The target is Armadillo repeat-containing protein 7 from Tephritidae.

Target sequence: MFSSHAHLKRRTPEKGIPRSDYIEHLVEEYHTTTNIEAKEQVTANLANFAYDPINWRYLKESGTLDVFEDCMKGPNERLQLHAIAGYCNICLDPVAFQFITNLEILAQINNLLHATESADIQLNCIALLYQLLTADFCTKEQKALIAIPSLIKQITQLRNESTDPRVKNIATLFCEDFGSRIEEVEDFKNVLATFKTLQ

Starting minibinder sequence: MFPFFPFFFFADGSLEELKEKLKELYQNLKDDPDYKKLSEEEKEEENEKFIKIYRKRLKRAKAFSDNKEDIDKAIELLEEIVKNS

The predicted pose of the binder on its target:
């Protein structure tokens, strides 16, 4: 686990060019390269830059959020991981929050969580959804759109059945805060049954 | 490239190690050229954003920490760290 000060400093660019230009070069390389290993390296770098809020404006202006969407939708597991981790790192930015809580993007996050067998992707998807739901500016209406019953059921299953202790831990945290939404709807009887039969 | 799960960044360490990490992250903000150009009022706004972000990150790290009390103390000291750094 890299949590040292030295590791944080080594992630700062030192080439004598403005950080905004460096980030734009990474985004351009993502779009122009045909080398999958280069795409993996570039997107990992973008996701890591997203951890420090001083980079958020540059990442938004360069189109990094759209790069992550492209990665999440694609078939490459490492690109998927980098996208979800990048969203985790930037989602407290209000503009990034609105981008990520778009219904199409939420559907893609849910699809990825359902399809993946990667514990790392599971961990980061649940962490992302938890961070969105617990953001100060997340409205009651947005919470209802994010914490849908099928998601809560799926995360509950991961809490109960995952062999990865990190996944169990984040799923437990999620369920402690949001698990009762299923119970409340079951008590009122009709809405979840309708959605379950249409799926 | 590593680490991608930020909840672990603050999960380990004593109160003094947590304070050191926070001071260094705040120093990164202060060293940023865009921050240096700001008025004092604008710097106060950025400092409040820093505090809000790292309060949330520390609270989330508690789920993965054996030192939950030290994290709580670091949260309480966050404004002081920003003011005195």
């Amino acid at each position: 686990m890299f949590s040292s000060h030295a590791h944080l400093k080594r992630r700062t660019p030192e080439k004598g060019i403005p950080r905004s230009d460096y980030i734009e070069h990474l985004v351009e390389e993502y779009h122009t390269t045909t080398n999958i290993e280069a795409k993996e390296q570039v997107t990992a770098n973008l996701a890591n830059f997203a951890y420090d809020p001083i980079n958020w404006r540059y990442l938004k202006e360069s189109g990094t959020l759209d790069v992550f969407e492209d990665c999440m939708k694609g078939p490459n597991e490492r690109l998927q991981l980098h996208a979800i981790a990048g969203y985790c790192n930037i989602c407290l930015d209000p503009v990034a929050f609105q981008f990520i809580t778009n219904l199409e993007i939420l559907a893609q996050i849910n699809n990825l969580l359902h399809a993946t067998e990667s514990a790392d992707i599971q961990l980061n998807c649940i962490a992302l959804l938890y961070q969105l739901l617990t953001a100060d500016f997340c409205t009651k209406e947005q919470k209802a759109l994010i914490a849908i019953p099928s998601l809560i059921k799926q995360i509950t299953q991961l809490r109960n059945e995952s062999t990865d202790p990190r996944v169990k831990n984040i799923a437990t945290l999620f369920c402690e805060d949001f698990g009762s939404r299923i119970e409340e709807v079951e008590d009122f009887k009709n809405v979840l049954a309708t959605f379950k039969t249409l799926q | 490239m590593f680490p991608f799960f930020p909840f672990f960044f603050f999960a380990d360490g004593s109160l003094e190690e947590l304070k050191e990490k926070l001071k260094e992250l705040y120093q990164n903000l202060k060293d940023d050229p865009d921050y240096k150009k700001l008025s004092e009022e604008e710097k106060e706004e950025e400092n409040e954003k820093f505090i809000k972000i790292y309060r949330k990150r520390l609270k989330r790290a508690k789920a993965f920490s054996d030192n939950k009390e030290d994290i709580d103390k670091a949260i309480e000291l966050l404004e002081e760290i920003v003011k005195n750094s």

All structures and outcomes here are computed predictions, untested by experiment.

Binder Asp34 forms a salt bridge with target Arg57 and a hydrogen bond with Tyr58, while binder Lys56 meets target Leu92, Thr134 and Asp136. What does Asp34Glu + Lys56Tyr do to binding?

It improves predicted binding, and this candidate becomes the parent sequence, the basis for further edits. Glu34 keeps the salt bridge. Tyr56 gives up the charge pairing with target Asp136, but lies against Leu92 and Gln131 and hydrogen-bonds to Thr134. A ring with a polar tip may suit that mixed surface, though either edit could be responsible.

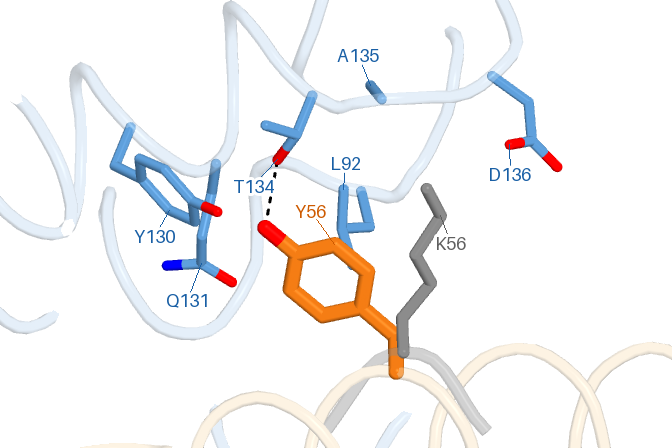
Lys56Tyr near target Leu92, Gln131, Thr134 and Asp136, with the old side chain gray, the new one orange and target residues blue. The close-ups each come from a single predicted structure, whose polar contacts are dashed; the text follows the consensus of the predictions, so the two can differ.

Binder Phe2 grazes target Phe2 and Asn48, and binder Tyr56 contacts target Leu92, Gln131 and Thr134. Does Phe2Ser + Tyr56Lys strengthen binding?

No, predicted binding gets much weaker, and the parent sequence stands. Ser2 finds no lasting contact, Lys56 pairs with target Asp136 again, and the binder shifts. That salt bridge may be a poor substitute for tyrosine's packing, although the serine could share the blame.

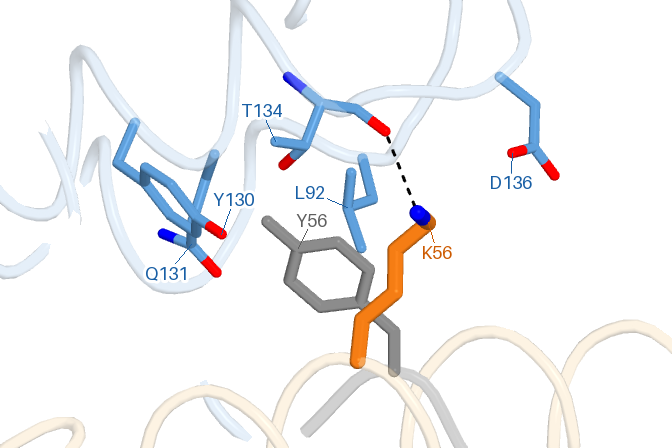
Tyr56Lys beside target Leu92, Gln131, Thr134 and Asp136.

Binder Phe10 brushes target Tyr51, and binder Glu34 meets target Arg57 and Tyr58. How should Phe10Val + Glu34Asp be categorised?

As affinity-reducing in the model, so neither edit stays. Val10 skims target Ser3, and Asp34 pairs with target Arg19 instead of Arg57. The binder moves, and its Pro3 leaves target Ala47, His82 and Ala85, which may explain the loss.

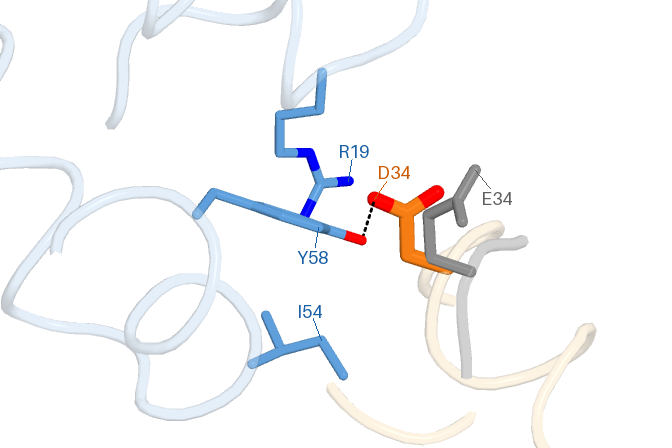
Glu34Asp near target Arg19, Ile54 and Tyr58, with the old binder laid onto the new pose.

Binder Phe9 rests against target Leu8 and Tyr51, while binder Lys21 just reaches target His5. How does Phe9Val + Lys21Leu affect binding?

It greatly impairs predicted binding and is dropped. Val9 keeps target Tyr51 but loses Leu8, and Leu21 makes only glancing contact with target His5 and Leu8. Valine may be too small to span the surface the ring covers.

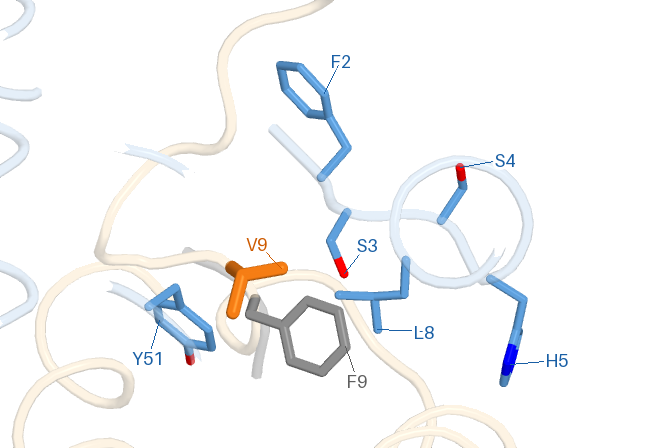
Phe9Val beside target His5, Leu8 and Tyr51.

With binder Phe9 on target Leu8 and Tyr51, and binder Ala63 lightly touching target Asn169 and Leu173, does Phe9Tyr + Ala63Gly strengthen binding?

No, modelled binding weakens, and the parent sequence remains. Tyr9 keeps both partners and the Gly63 backbone hydrogen-bonds to target Asn169, but binder Phe4 loses its bond to target Asn89. Glycine may loosen its helix, or the added hydroxyl may fit poorly; the contacts do not settle which.

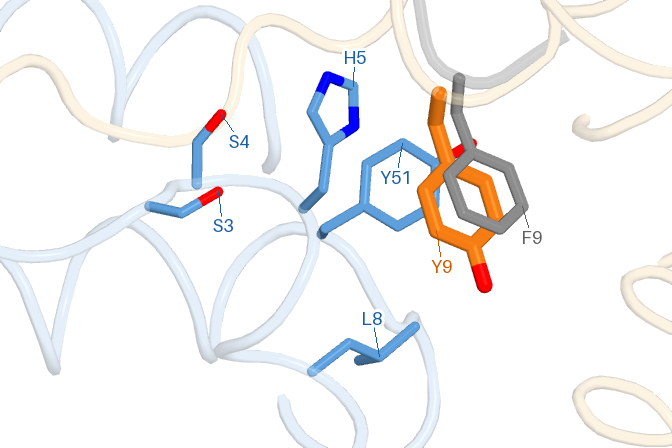
Phe9Tyr beside target Leu8 and Tyr51.

Binder Phe4 lies against target Ser3, His7, Leu8, Asn48 and Tyr51, while binder Phe2 and Phe10 hardly reach the target. Which category fits Phe2Pro + Phe4Met + Phe10Leu?

Affinity-enhancing, by prediction, and all three edits carry forward. Met4 retains backbone hydrogen bonds to target Asn48 and Asn89 and still meets Tyr51. Pro2 has no stable partner, Leu10 stays marginal, and binder Pro3 gains target Leu81. Since Met4 touches less than the ring it replaces, the benefit may come from a stiffer or better-seated loop.

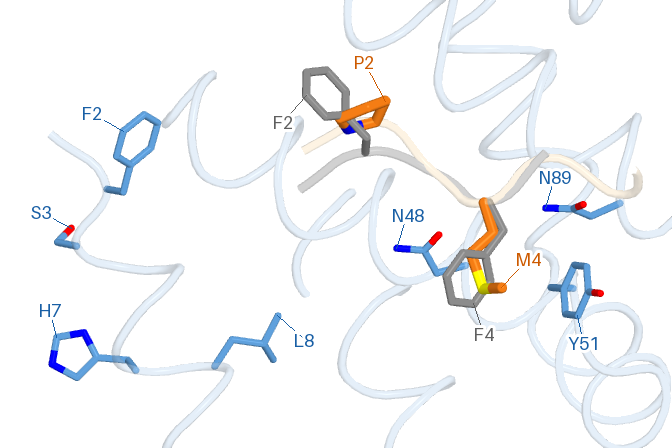
Phe4Met and Phe2Pro near target Phe2, Asn48, Tyr51 and Asn89.

Binder Phe8 sits against target Leu123 and Arg166, and binder Arg60 against target Tyr130. What does Phe8Glu + Arg60Gly do to binding?

It has essentially no predicted effect and is not kept. Glu8 only grazes target Arg166, Gly60 has no lasting contact, and binder Pro2 picks up target Asp120. Both old side chains appear dispensable.

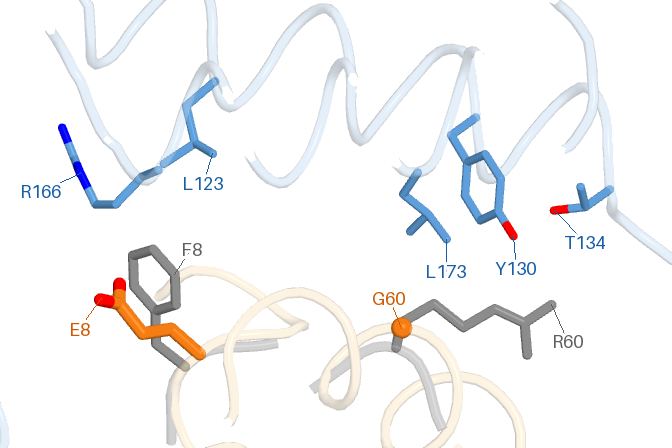
Arg60Gly and Phe8Glu near target Leu123, Tyr130 and Arg166.

Binder Pro3 nestles against target Ala47, Leu81, His82 and Ala85; binder Phe9 meets target Tyr51; and binder Phe64 covers target Leu123, Arg166, Asn169 and Ile170. Does Pro3Met + Phe9Leu + Phe64Asp strengthen binding?

No, computed binding is far weaker, so the edits are discarded. Met3 occupies roughly proline's site, but Leu9 leaves target Tyr51, Asp64 holds only a hydrogen bond to target Asn169, and the binder shifts. Replacing a ring with a charge on a partly hydrophobic patch is one plausible cause.

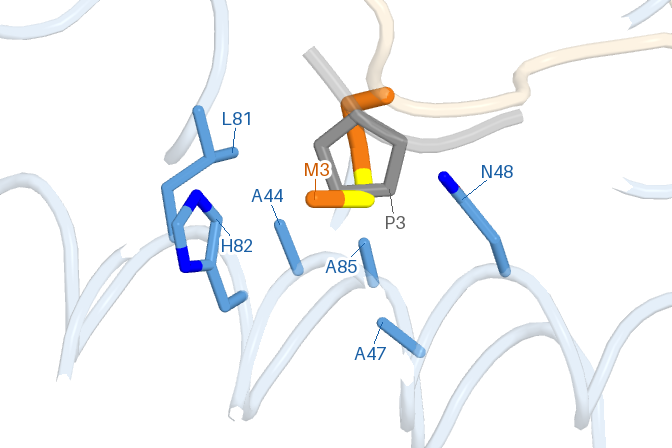
Pro3Met among target Ala44, Ala47, His82 and Ala85.

Binder Asn28 skims target Asp52 and Ile54, while binder Tyr56 and Phe64 occupy their patches around target Thr134 and Ile170. How should Asn28Met + Tyr56Leu + Phe64Ser be classed?

As strongly affinity-reducing in the prediction, leaving the parent sequence unchanged. In an altered pose, Met28 reaches target Leu8 and Lys9, Leu56 keeps its packing without the bond to target Thr134, and Ser64 scarcely meets target Asn169. Losing the two aromatic side chains probably contributes.

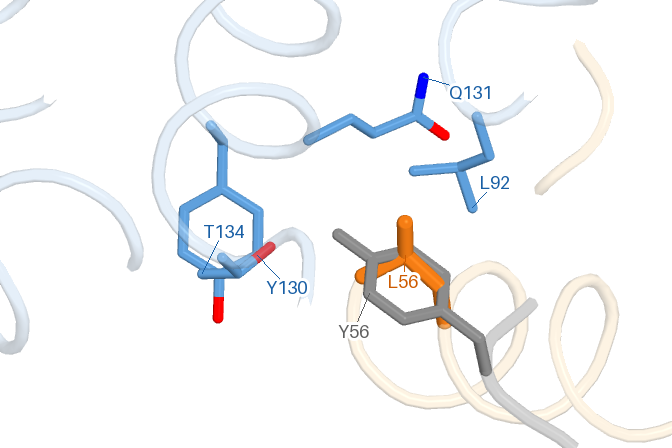
Tyr56Leu beside target Leu92, Gln131 and Thr134.

Binder Phe8 contacts target Leu123 and Arg166, binder Tyr54 rests on target Tyr51 and Pro53, and binder Arg57 hydrogen-bonds to the target backbone at Tyr51 and Asn89. How does Phe8Tyr + Tyr54Arg + Arg57Thr affect binding?

It severely impairs predicted binding and is set aside. The binder repositions, with Tyr8 on target Phe2, Arg54 bonded to the backbone of target Tyr51, and Thr57 lacking a steady partner. Threonine is probably too short to replace arginine's bonds, though its effect is not isolated.

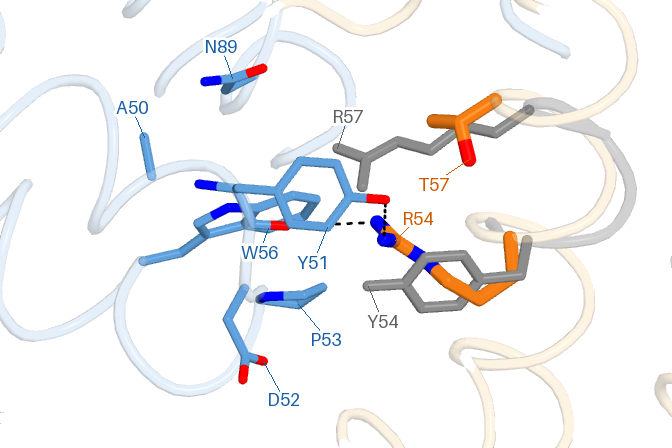
Tyr54Arg and Arg57Thr near target Tyr51, Pro53 and Asn89.

Binder Met4 contacts target Asn48, Tyr51 and Asn89, binder Leu10 brushes target Tyr51, and binder Arg60 leans on target Tyr130. Does Met4Phe + Leu10Phe + Arg60Gln strengthen binding?

No, binding is expected to weaken, and the parent sequence stays. Phe4 adds target Ser3 and Leu8, Phe10 remains peripheral, and Gln60 hydrogen-bonds to target Tyr130. However, binder Pro3 loses target Leu81 and binder Tyr54 loses target Tyr51, suggesting that the restored rings disturb other packing.

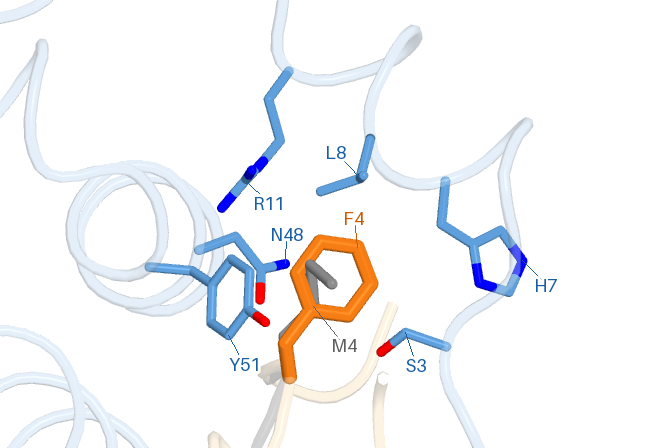
Met4Phe beside target Ser3, Leu8, Asn48 and Tyr51.

Binder Leu25 just reaches target Tyr51, and binder Leu29 sits on target Ile54. Which category fits Leu25Trp + Leu29Trp?

Sharply affinity-reducing, as modelled, so neither edit is kept. Trp25 presses against target Tyr51 and Trp29 against target Pro53 and Ile54, yet binder Ile53 loses target Leu92 and binder Tyr54 loses target Tyr51. The bulky rings may displace better-fitting contacts.

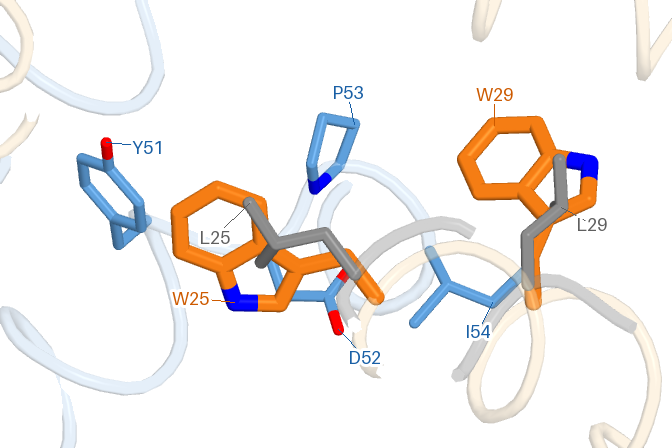
Leu29Trp and Leu25Trp near target Tyr51, Pro53 and Ile54.

Binder Pro3 touches target Ala47, Leu81, His82 and Ala85, and binder Ile53 touches target Trp56 and Leu92. What does Pro3Val + Ile53Val do to binding?

Predicted binding stays about the same, and the parent sequence is retained. Val3 trades target Ala47 for Ala44, while Val53 trades target Leu92 for Pro53. Both sites seem to tolerate a similar compact, nonpolar side chain.

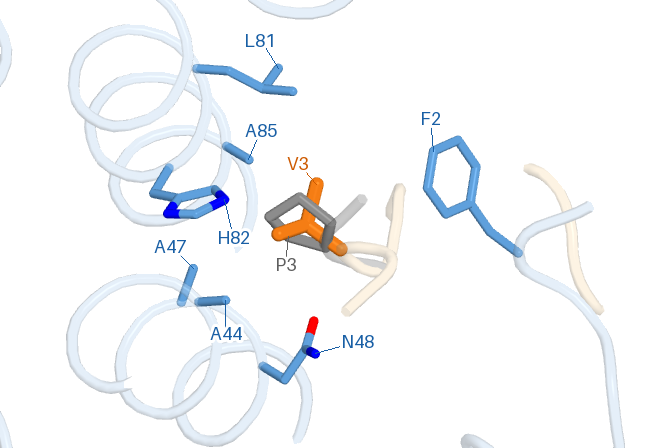
Pro3Val among target Ala44, Ala47, Leu81, His82 and Ala85.

With binder Leu25 grazing target Tyr51, and binder Phe64 spanning target Leu123, Arg166, Asn169 and Ile170, does Leu25Gln + Phe64Val strengthen binding?

No, predicted binding gets much weaker, and both edits are dropped. Gln25 skims target Asp52, Val64 retains only target Arg166, and the binder shifts. Aspartate, serine and valine at position 64 all accompany large losses, suggesting that the ring is an anchor, although each comes with other edits.

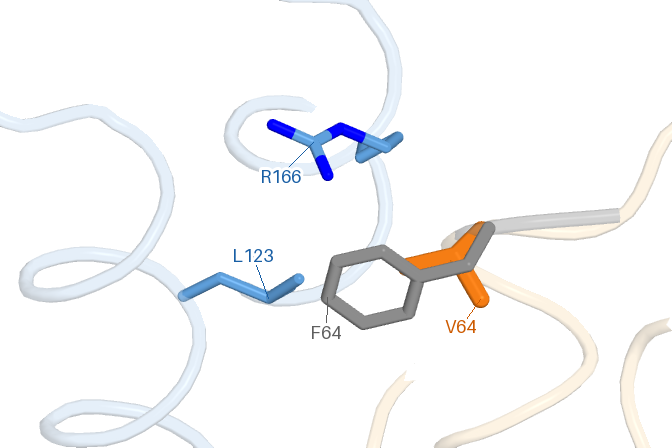
Phe64Val near target Leu123 and Arg166, with the old binder laid onto the new pose.

Binder Pro6 lies against target Cys88 and Asn89, and binder Phe8 against target Leu123 and Arg166. How should Pro6Asn + Phe8Gln be categorised?

As affinity-enhancing in the prediction, and both edits are kept. Asn6 contacts target Tyr51 and Cys88 and hydrogen-bonds to Asn89, while Gln8 has no stable partner. The new bond is a plausible source of the gain, especially as the earlier candidate with Phe8Glu shows little change, but neither edit is tested alone.

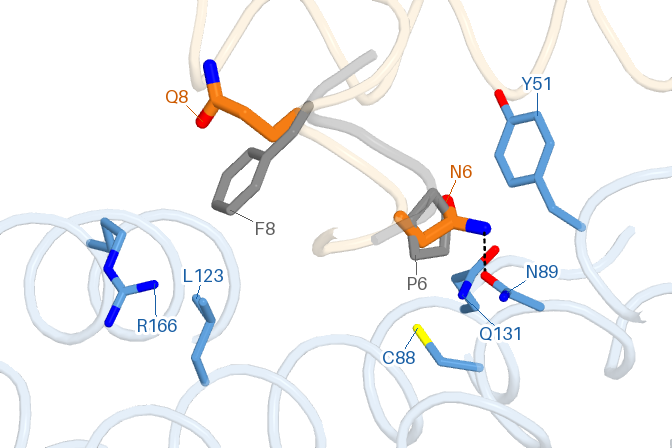
Pro6Asn and Phe8Gln near target Tyr51, Cys88, Asn89, Leu123 and Arg166.

Which candidate is best overall?

The one carrying Phe2Pro + Phe4Met + Pro6Asn + Phe8Gln + Phe10Leu + Asp34Glu + Lys56Tyr. It is predicted to bind far better than the starting design, with a confidently modelled interface.

Final sequence: MPPMFNFQFLADGSLEELKEKLKELYQNLKDDPEYKKLSEEEKEEENEKFIKIYRYRLKRAKAFSDNKEDIDKAIELLEEIVKNS

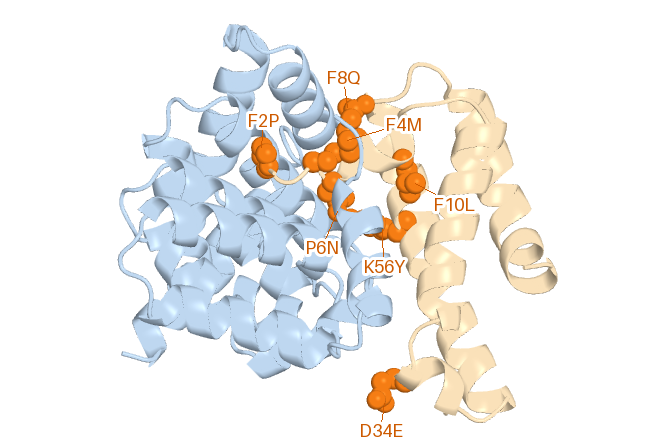
The whole final complex, with the target pale blue, the binder pale orange and side chains that differ from the start as orange spheres.

What does this target want from a binder?

Because the edits come in groups, preferences at single positions are inferences. Near the binder's N-terminus, the predictions favor compact proline or valine at position 3 against target His82 and Ala85, hydrogen-bonding asparagine at 6 beside target Asn89, and phenylalanine at 9 on target Tyr51. Binder Pro2, Met4 and Leu10 together fare better than phenylalanines, while the unedited binder Phe5 and Phe7 cover the surface around target Ala127.

Further along the binder, they favor Glu34 pairing with target Arg57, a nonpolar residue at 53 on target Trp56, Tyr54 on target Tyr51 and Pro53, and Tyr56 combining packing with a bond to target Thr134. They also favor keeping binder Arg57 to reach the target backbone and binder Phe64 to cover target Leu123 and Ile170. Binder positions 8 and 60 appear permissive. The predictions argue against small or charged replacements for Phe64, shorter side chains at 9, 56 or 57, and paired tryptophans at 25 and 29.